A binder to this site on Prp, the ribosomal processing cysteine protease from Mahella, faces a mixed chemical problem. Exposed strands carry nonpolar side chains among acidic and basic ones, bordered by loops and a helix. An antibody Fv must cover the greasy surface while compensating the polar groups that lose their water.

The target sequence is: MISVKFYKAENGSIKGFSIEGHANYGDEGGDIVCAAVSMVAQTTALSLQELLNIPIQLEMDKGNMICFLPDEYGRTQDDAQLLLRAMELGLKNIEQGYKGNIRIIEEGV

The starting Fv is: VH: QVQLQQPGTELVKPGASVKLSCKASGYTSTLYSFHWVKQRPGQGLEWIGHIIPEFDRTNYNEKFKRMATLTVDKSSSTAYMQLSSLTSEDSAVYYCARQRLRRLNYIEYWGQGTSVTVSS VL: EIQMTQTTSSLSASLGDRVTISCRASQDIRKRLNWYQQKPDGTVKLLIYYANNLKSGVPSRFSGSGSGTDYSLTISNLEQEDIATYFCQQNYSSRRTFGGGTKLEIK

A model of the two together, with the target as the first chain:
Amino acid sequence: MISVKFYKAENGSIKGFSIEGHANYGDEGGDIVCAAVSMVAQTTALSLQELLNIPIQLEMDKGNMICFLPDEYGRTQDDAQLLLRAMELGLKNIEQGYKGNIRIIEEGV
Amino acid sequence: QVQLQQPGTELVKPGASVKLSCKASGYTSTLYSFHWVKQRPGQGLEWIGHIIPEFDRTNYNEKFKRMATLTVDKSSSTAYMQLSSLTSEDSAVYYCARQRLRRLNYIEYWGQGTSVTVSS
Amino acid sequence: EIQMTQTTSSLSASLGDRVTISCRASQDIRKRLNWYQQKPDGTVKLLIYYANNLKSGVPSRFSGSGSGTDYSLTISNLEQEDIATYFCQQNYSSRRTFGGGTKLEIK
Repeated sequence: MISVKFYKAENGSIKGFSIEGHANYGDEGGDIVCAAVSMVAQTTALSLQELLNIPIQLEMDKGNMICFLPDEYGRTQDDAQLLLRAMELGLKNIEQGYKGNIRIIEEGV
Repeated sequence: QVQLQQPGTELVKPGASVKLSCKASGYTSTLYSFHWVKQRPGQGLEWIGHIIPEFDRTNYNEKFKRMATLTVDKSSSTAYMQLSSLTSEDSAVYYCARQRLRRLNYIEYWGQGTSVTVSS
Repeated sequence: EIQMTQTTSSLSASLGDRVTISCRASQDIRKRLNWYQQKPDGTVKLLIYYANNLKSGVPSRFSGSGSGTDYSLTISNLEQEDIATYFCQQNYSSRRTFGGGTKLEIK
């Protein structure tokens, strides 16, 4: 099972996320969910870093991922939130179709 | 104002094991990792690995994977590194360091190090 | 693994001087490069992160620059307390690596 956490401030803004765990490679559905989650998360982190020039706080290892926005990153705040909300939307859609393979958790920070 | 307390010295015989401790104090965050770094006398810094207790995950430098084991006692905020099958090449200062998961771009707080001497 | 090279192992300078310490990575590390100061007593302190961001509480006479494979730490107006060994460290790979260090001595 893949565990996804979104870390949110009291006002609902997404401050970061983590992706931990994995489905067994070779299991039907598990490979698909693992690949889909990886692509959505990595595309989001890459977009924050390369398209918005945000010095994100990032740790990645074999599909596991921890990403946080810095405390201040200028005028790109709305764009960063759009990308993060798109990530959340996409992963929730995957969760609906694969409930045994992925779980999404919201955590206050 | 996180402080990391490490024992000053350890004397160990070749072939033996040692368990190094690193106690964190002044700490309020729940999302953190501990890093361990080796420094031989007159040499540079060498990363051993880190442990992320929130996710029960450890990552090791391949060079140390067969001899080092990282654990954390969350209730005492104490990180441990066990080193096994020690040789004279393992005589070094071993630093623990702590990183907040919201500050992943750098290793923030460093202990003073434990000097391990492996004597034949 | 990503090798970090500091070609200058030792450097002597006078109080008030401006010095630059170089660091080269074996591949593009996309500015994920930190600078640490190790005092003679072994105390290690972060100075610069993400190539050019000054850590809170570090004097402004320290600065970092670089991109790709080539990075540098500049210390302007050297003070006695700057006697230390300076290490670069890449944070691009999960397996962190350090440069060999540059020992700074003041004449």

None of these binders has been made or assayed, so all structures and binding effects are predictions. Binder residues carry HC or LC, for heavy or light chain, and unlabelled residues belong to the target. Numbering runs sequentially along each chain, without an antibody scheme. Each round modifies the baseline, the best design so far.

## Round 1

The first substitutions are HC F55L + HC R102K. HC Phe55, in CDR-H2, rests on Ser18, Glu20 and Ile66, while HC Arg102, in CDR-H3, lies against Phe68 and forms a salt bridge with Asp71.

The variant is a poorer predicted binder and is discarded. Both new residues keep their packing partners, but the salt bridge disappears. Lysine may surrender that pairing for little in return, or leucine may cover the strands less well than a ring.

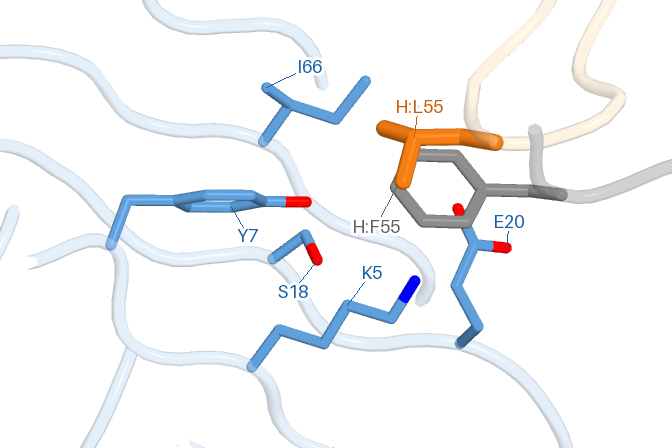
HC F55L near Ser18, Glu20 and Ile66, with the old side chain gray, the new one orange and target residues blue. In every panel, a dashed line is a polar contact in that particular model; the discussion ignores those that don't recur across predictions.

## Round 2

HC F55Y + HC R57A + LC Y50I adds a hydroxyl to the same ring and alters two other contacts. HC Arg57 pairs with Glu20 and touches Asn64; LC Tyr50, in CDR-L2, covers Pro55.

The modelled interaction gets much weaker, and the baseline stands. No reliable binding arrangement emerges, so contacts cannot show which substitution is responsible.

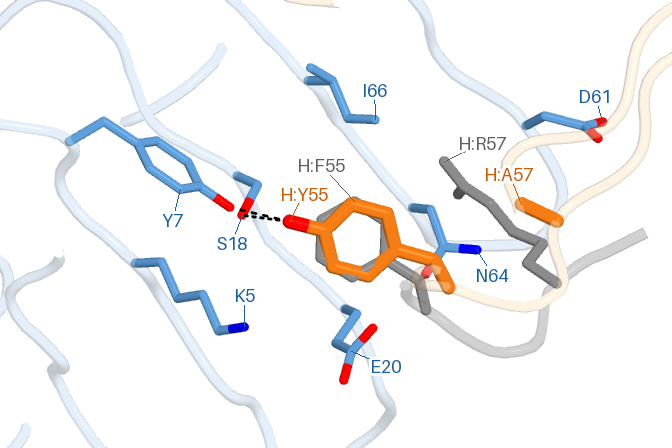
HC F55Y + HC R57A near Ser18, Glu20, Asn64 and Ile66.

## Round 3

Next comes HC L31M + HC F55L + LC R32P. Besides the ring on Ile66, this changes HC Leu31, which touches Tyr7, and LC Arg32, which contacts Leu58 and hydrogen-bonds to Gln49 and the Ile56 backbone.

This design is expected to be a far weaker binder and is dropped. Its placement is uncertain, though proline cannot donate arginine's hydrogen bonds and might also distort CDR-L1.

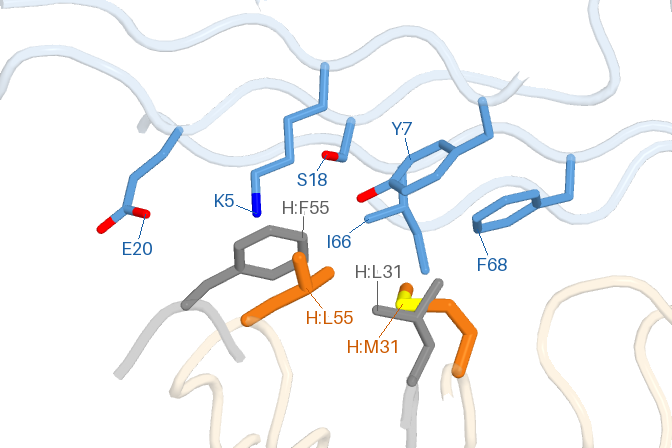
HC L31M + HC F55L near Tyr7, Ile66 and Phe68.

## Round 4

In HC L104R + LC R30H, the outgoing leucine lies along Gln57, Leu58, Glu59 and Ile66, its backbone bonded to Gln57. LC Arg30 pairs with Glu50 on the helix.

Predicted binding is essentially unchanged, so the baseline stays. HC Arg104 only grazes Gln57 and Asp71, LC His30 hydrogen-bonds to Glu50, and HC Leu31 gains Phe68. The lost packing seems dispensable or offset elsewhere.

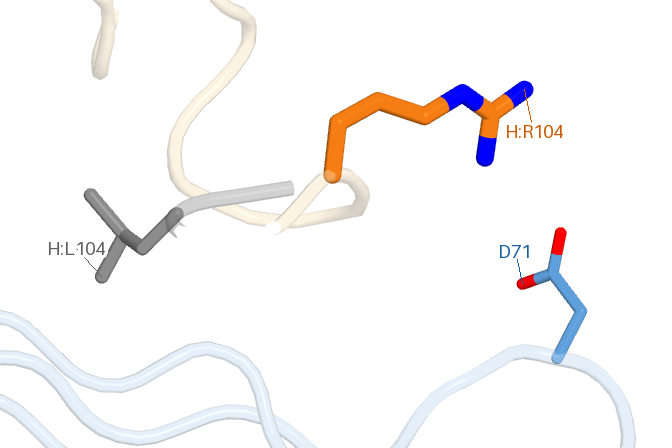
HC L104R near Asp71, with the old binder superimposed on the new pose.

## Round 5

HC N105G + LC Y50A + LC S94D spans three loops. HC Asn105 hydrogen-bonds to Gln57 and the Ile56 backbone, LC Tyr50 covers Pro55, and LC Ser94 brushes Glu59, Met60 and Asp61.

The result, a much poorer predicted binder, is set aside. It has no dependable pose. Trimming two contacting side chains and putting a carboxylate near two target acids could each contribute.

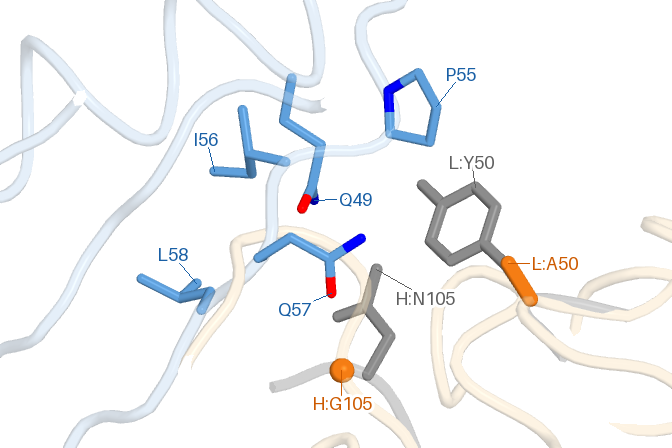
HC N105G + LC Y50A near Pro55, Ile56 and Gln57, superimposed on the baseline pose.

## Round 6

HC R57K + HC N59D changes the arginine paired with Glu20 and an asparagine lightly touching Asp61.

The modelled interaction weakens sharply, and neither substitution is kept. The geometry is unresolved, but repulsion between the new aspartate and Asp61 is plausible.

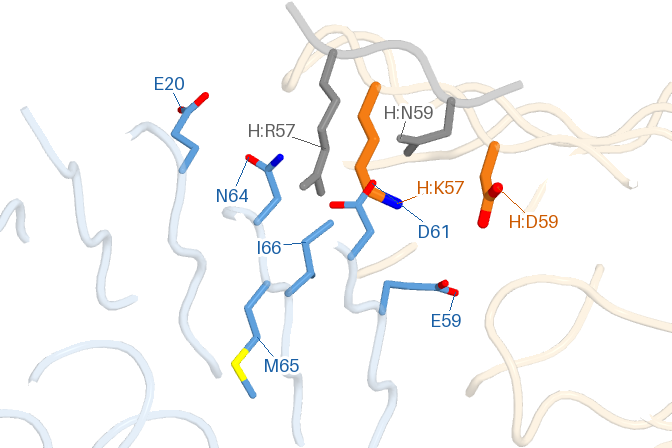
HC R57K + HC N59D near Glu20, Glu59 and Asp61.

## Round 7

LC R32Y + LC Y50M replaces the arginine bonded to Gln49 and Ile56 and the ring over Pro55.

A much weaker binder is expected, leaving the baseline in place. No trustworthy complex is available to inspect. Tyrosine may be unable to reproduce arginine's bonding, and methionine lacks a flat face to lay against proline.

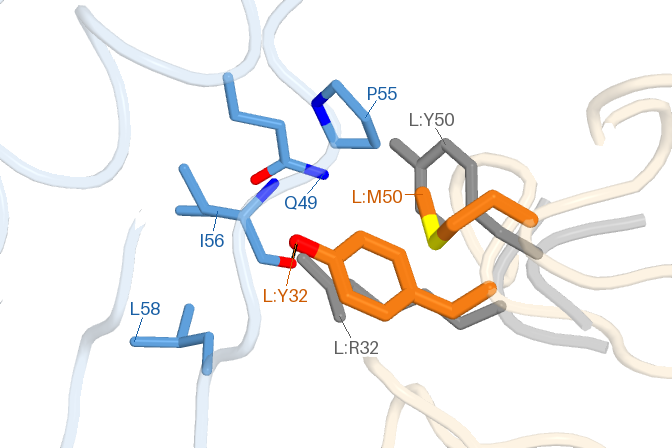
LC R32Y + LC Y50M near Gln49, Pro55, Ile56 and Leu58.

## Round 8

HC E54L + LC R30H involves two salt bridges: HC Glu54 with Lys5, and LC Arg30 with Glu50. HC Glu54 also sits near the like-charged Glu107.

The variant is a far poorer predicted binder, without a settled pose, and is rejected. Since LC R30H was tolerated in round 4, suspicion falls on placing leucine among charged neighbours.

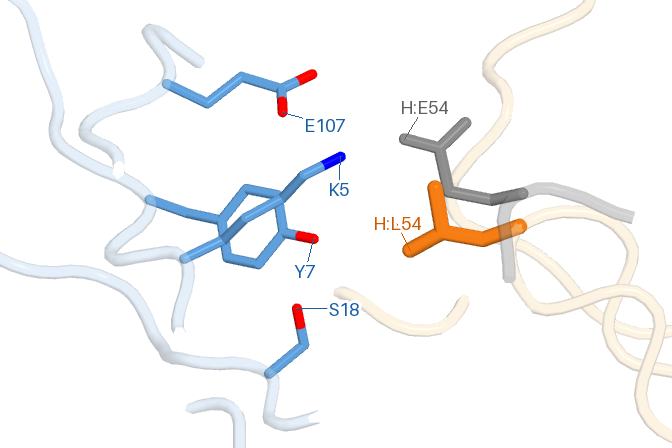
HC E54L near Lys5, Tyr7 and Glu107.

## Round 9

HC L101V + LC Y50R alters two packing contacts, the leucine's with Ile66 and the tyrosine's with Pro55.

The modelled interaction becomes much weaker, so the baseline holds. With no reliable structure, one can only infer that valine reaches too short a distance or that arginine suits Pro55 less well.

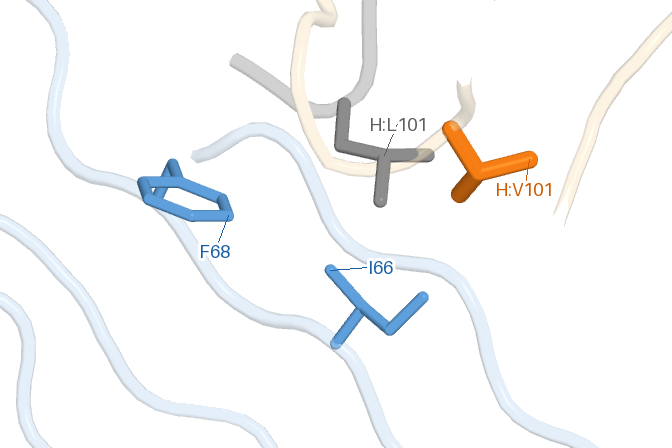
HC L101V near Ile66 and Phe68.

## Round 10

HC E54I + HC L101A revisits the partners of Lys5 and Ile66.

This pair is expected to give a far weaker binder and is not retained. Its contacts cannot be assigned. The outcome echoes rounds 8 and 9, suggesting that the acid, the leucine's bulk or both matter.

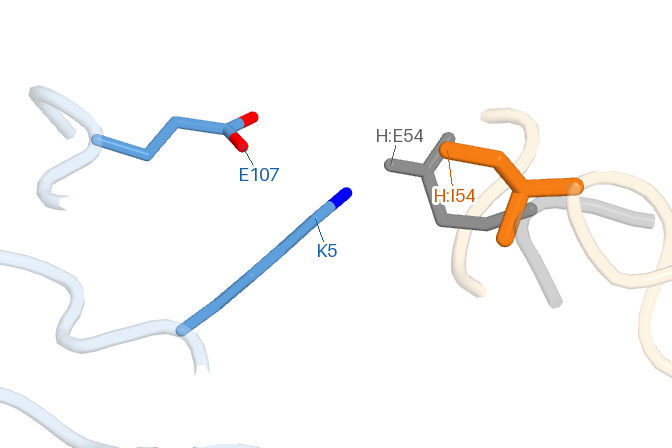
HC E54I near Lys5 and Glu107, superimposed on the baseline pose.

## Round 11

HC R57Y + HC Q99I replaces the arginine at Glu20 and Asn64, along with a CDR-H3 glutamine that makes no consistent target contact.

The design is a better predicted binder and becomes the baseline. The Fv shifts: HC Tyr57 lies on Glu59, Asp61 and Ile66, while HC Ile99 skims Gln57. HC Leu31 and HC Phe55 both gain Phe68, and the latter also reaches Tyr7. Broader nonpolar packing may outweigh the lost salt bridges to Glu20 and Lys5, although neither substitution can be credited alone.

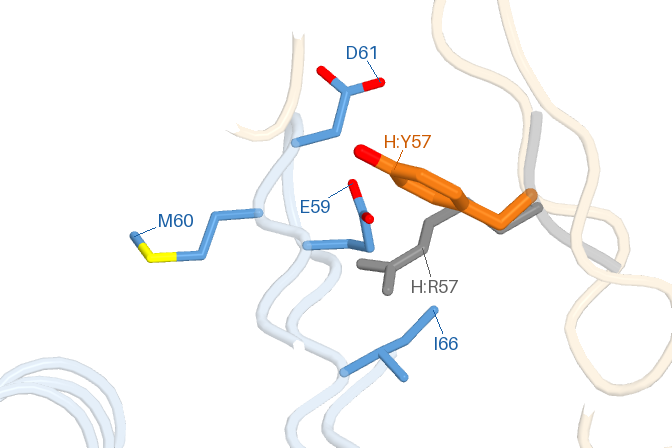
HC R57Y near Glu59, Asp61 and Ile66, with the old binder superimposed on the new pose.

## Round 12

HC R102L + HC L104G reworks CDR-H3. In the shifted pose, HC Arg102 engages Asp71 through backbone and side chain and touches Val109, but lies near the positive Lys15. HC Leu104 rests on Pro55 and Pro70.

The modelled interaction gets stronger, and both substitutions carry forward. HC Leu102 contacts Phe68 and Val109, the HC Gly104 backbone bonds to Gln57, and HC Arg103 gains a backbone hydrogen bond with Asp71. Relief of repulsion and a more adaptable loop are likely contributors.

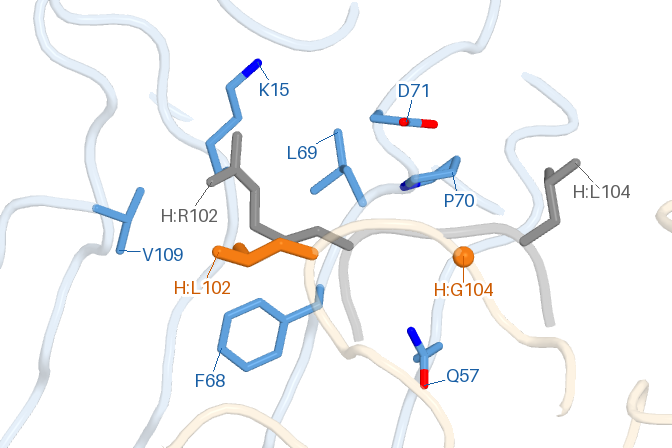
HC R102L + HC L104G near Lys15, Gln57, Phe68, Asp71 and Val109.

## Round 13

HC R103K + HC G104L changes the arginine paired with Asp71 and the glycine bonded to Gln57.

A far poorer predicted binder results and is discarded. No clear pose explains why. Earlier baselines accommodated HC Leu104, so any crowding by leucine presumably depends on its altered neighbours.

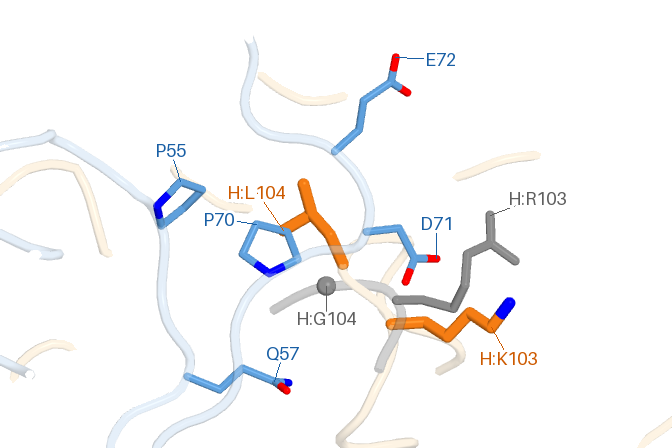
HC R103K + HC G104L near Gln57, Pro70 and Asp71.

## Round 14

HC Y57R + HC R103K + HC G104P alters those same partners of Asp71 and Gln57, plus the tyrosine on Glu59, Asp61 and Ile66.

The modelled interaction is about as strong as before, and the baseline remains. HC Arg57 touches Glu59, HC Lys103 keeps the Asp71 salt bridge, and HC Pro104 meets Pro70. Other CDR-H3 backbone groups now bond to Gln57, perhaps offsetting the lost pairing of LC Arg96 with Glu59. Tolerance of lysine here points toward leucine as the difficulty in round 13.

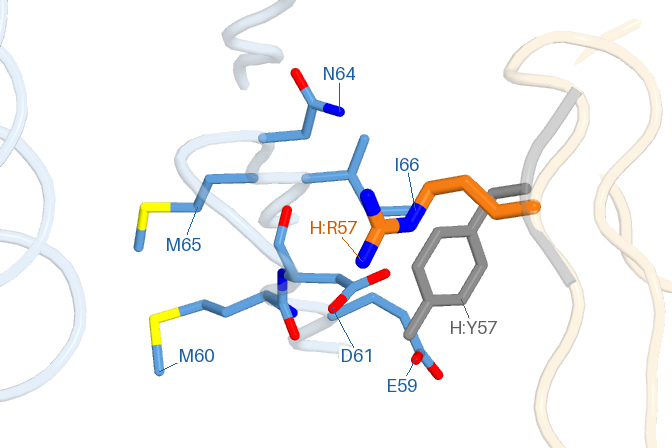
HC Y57R near Glu59, Asp61 and Ile66.

## Round 15

LC R32N + LC Y92A shortens two side chains. LC Arg32 now touches Pro55 and bonds to Asn53 and the Ile54 backbone, while LC Tyr92 only brushes Glu50.

The variant is expected to be a much weaker binder and is dropped. The pose moves, neither new residue holds a contact, and LC Arg30 loses hydrogen bonds to Glu50 and Asn53. Asparagine is probably too short, though the tyrosine may also have supported the loops.

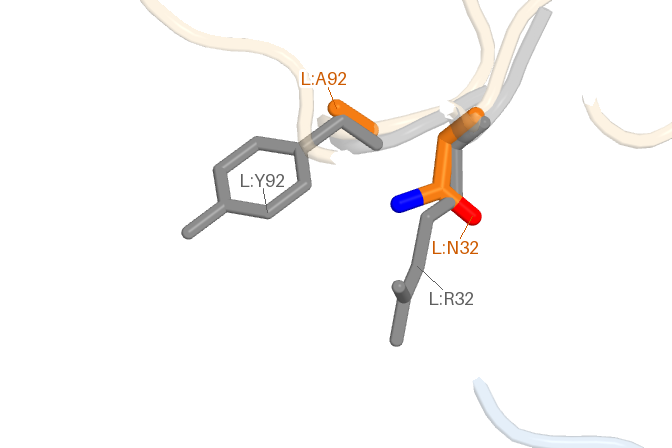
LC R32N + LC Y92A, with the old binder superimposed on the new pose and no target residue close enough to draw.

## Round 16

In HC T30K + HC I52L + HC R103K, the CDR-H1 threonine has no regular partner, the isoleucine grazes Glu59 and Ile66, and the arginine pairs with Asp71.

This is a better predicted binder and is adopted. HC Lys30 forms a salt bridge with Glu107, HC Leu52 settles against Ile66, and HC Lys103 preserves both interactions with Asp71. The added charge pair and closer packing may share the credit.

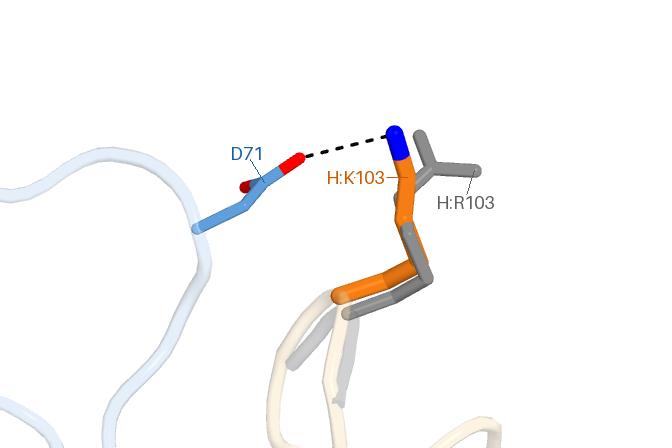
HC R103K beside Asp71.

## What the site favors

The best design overall comes from round 16: VH: QVQLQQPGTELVKPGASVKLSCKASGYTSKLYSFHWVKQRPGQGLEWIGHILPEFDYTNYNEKFKRMATLTVDKSSSTAYMQLSSLTSEDSAVYYCARIRLLKGNYIEYWGQGTSVTVSS VL: EIQMTQTTSSLSASLGDRVTISCRASQDIRKRLNWYQQKPDGTVKLLIYYANNLKSGVPSRFSGSGSGTDYSLTISNLEQEDIATYFCQQNYSSRRTFGGGTKLEIK

It carries HC T30K + HC I52L + HC R57Y + HC Q99I + HC R102L + HC R103K + HC L104G and is a far better predicted binder than the starting Fv.

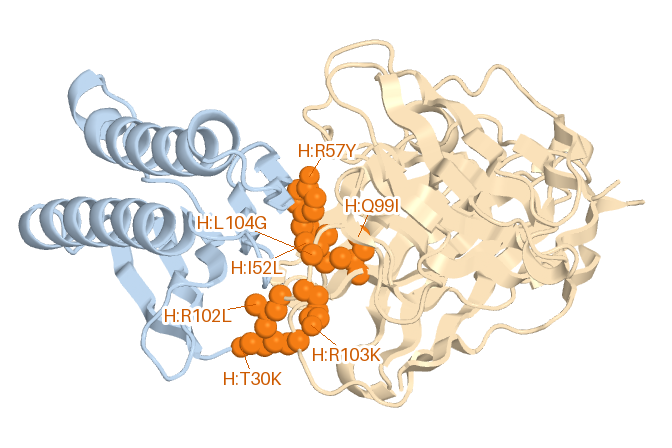
The final complex, with the target pale blue, the binder pale orange and substituted side chains as orange spheres.

The predictions favor a nonpolar center over Tyr7, Ile66, Phe68 and Val109, supplied by leucines at HC 31, 52, 101 and 102 and aromatic rings at HC 55 and 57. Around it they favor complementary charges: HC Lys30 with Glu107, HC Glu54 with Lys5, lysine or arginine at HC 103 with Asp71, LC Arg30 with Glu50, and LC Arg96 with Glu59. The stretch from Gln49 to Pro55 suits a long hydrogen-bond donor at LC 32 and tyrosine at LC 50, while HC Asn105 covers Gln57. In the remodelled CDR-H3, HC 104 accepts glycine or proline.

Because every round combines substitutions, the cautions are inferences. The predictions argue against replacing LC Arg32 or LC Tyr50, making HC 54 nonpolar, shortening HC Leu101, restoring leucine at HC 104 in the remodelled loop, and adding acids opposite Glu59 and Asp61.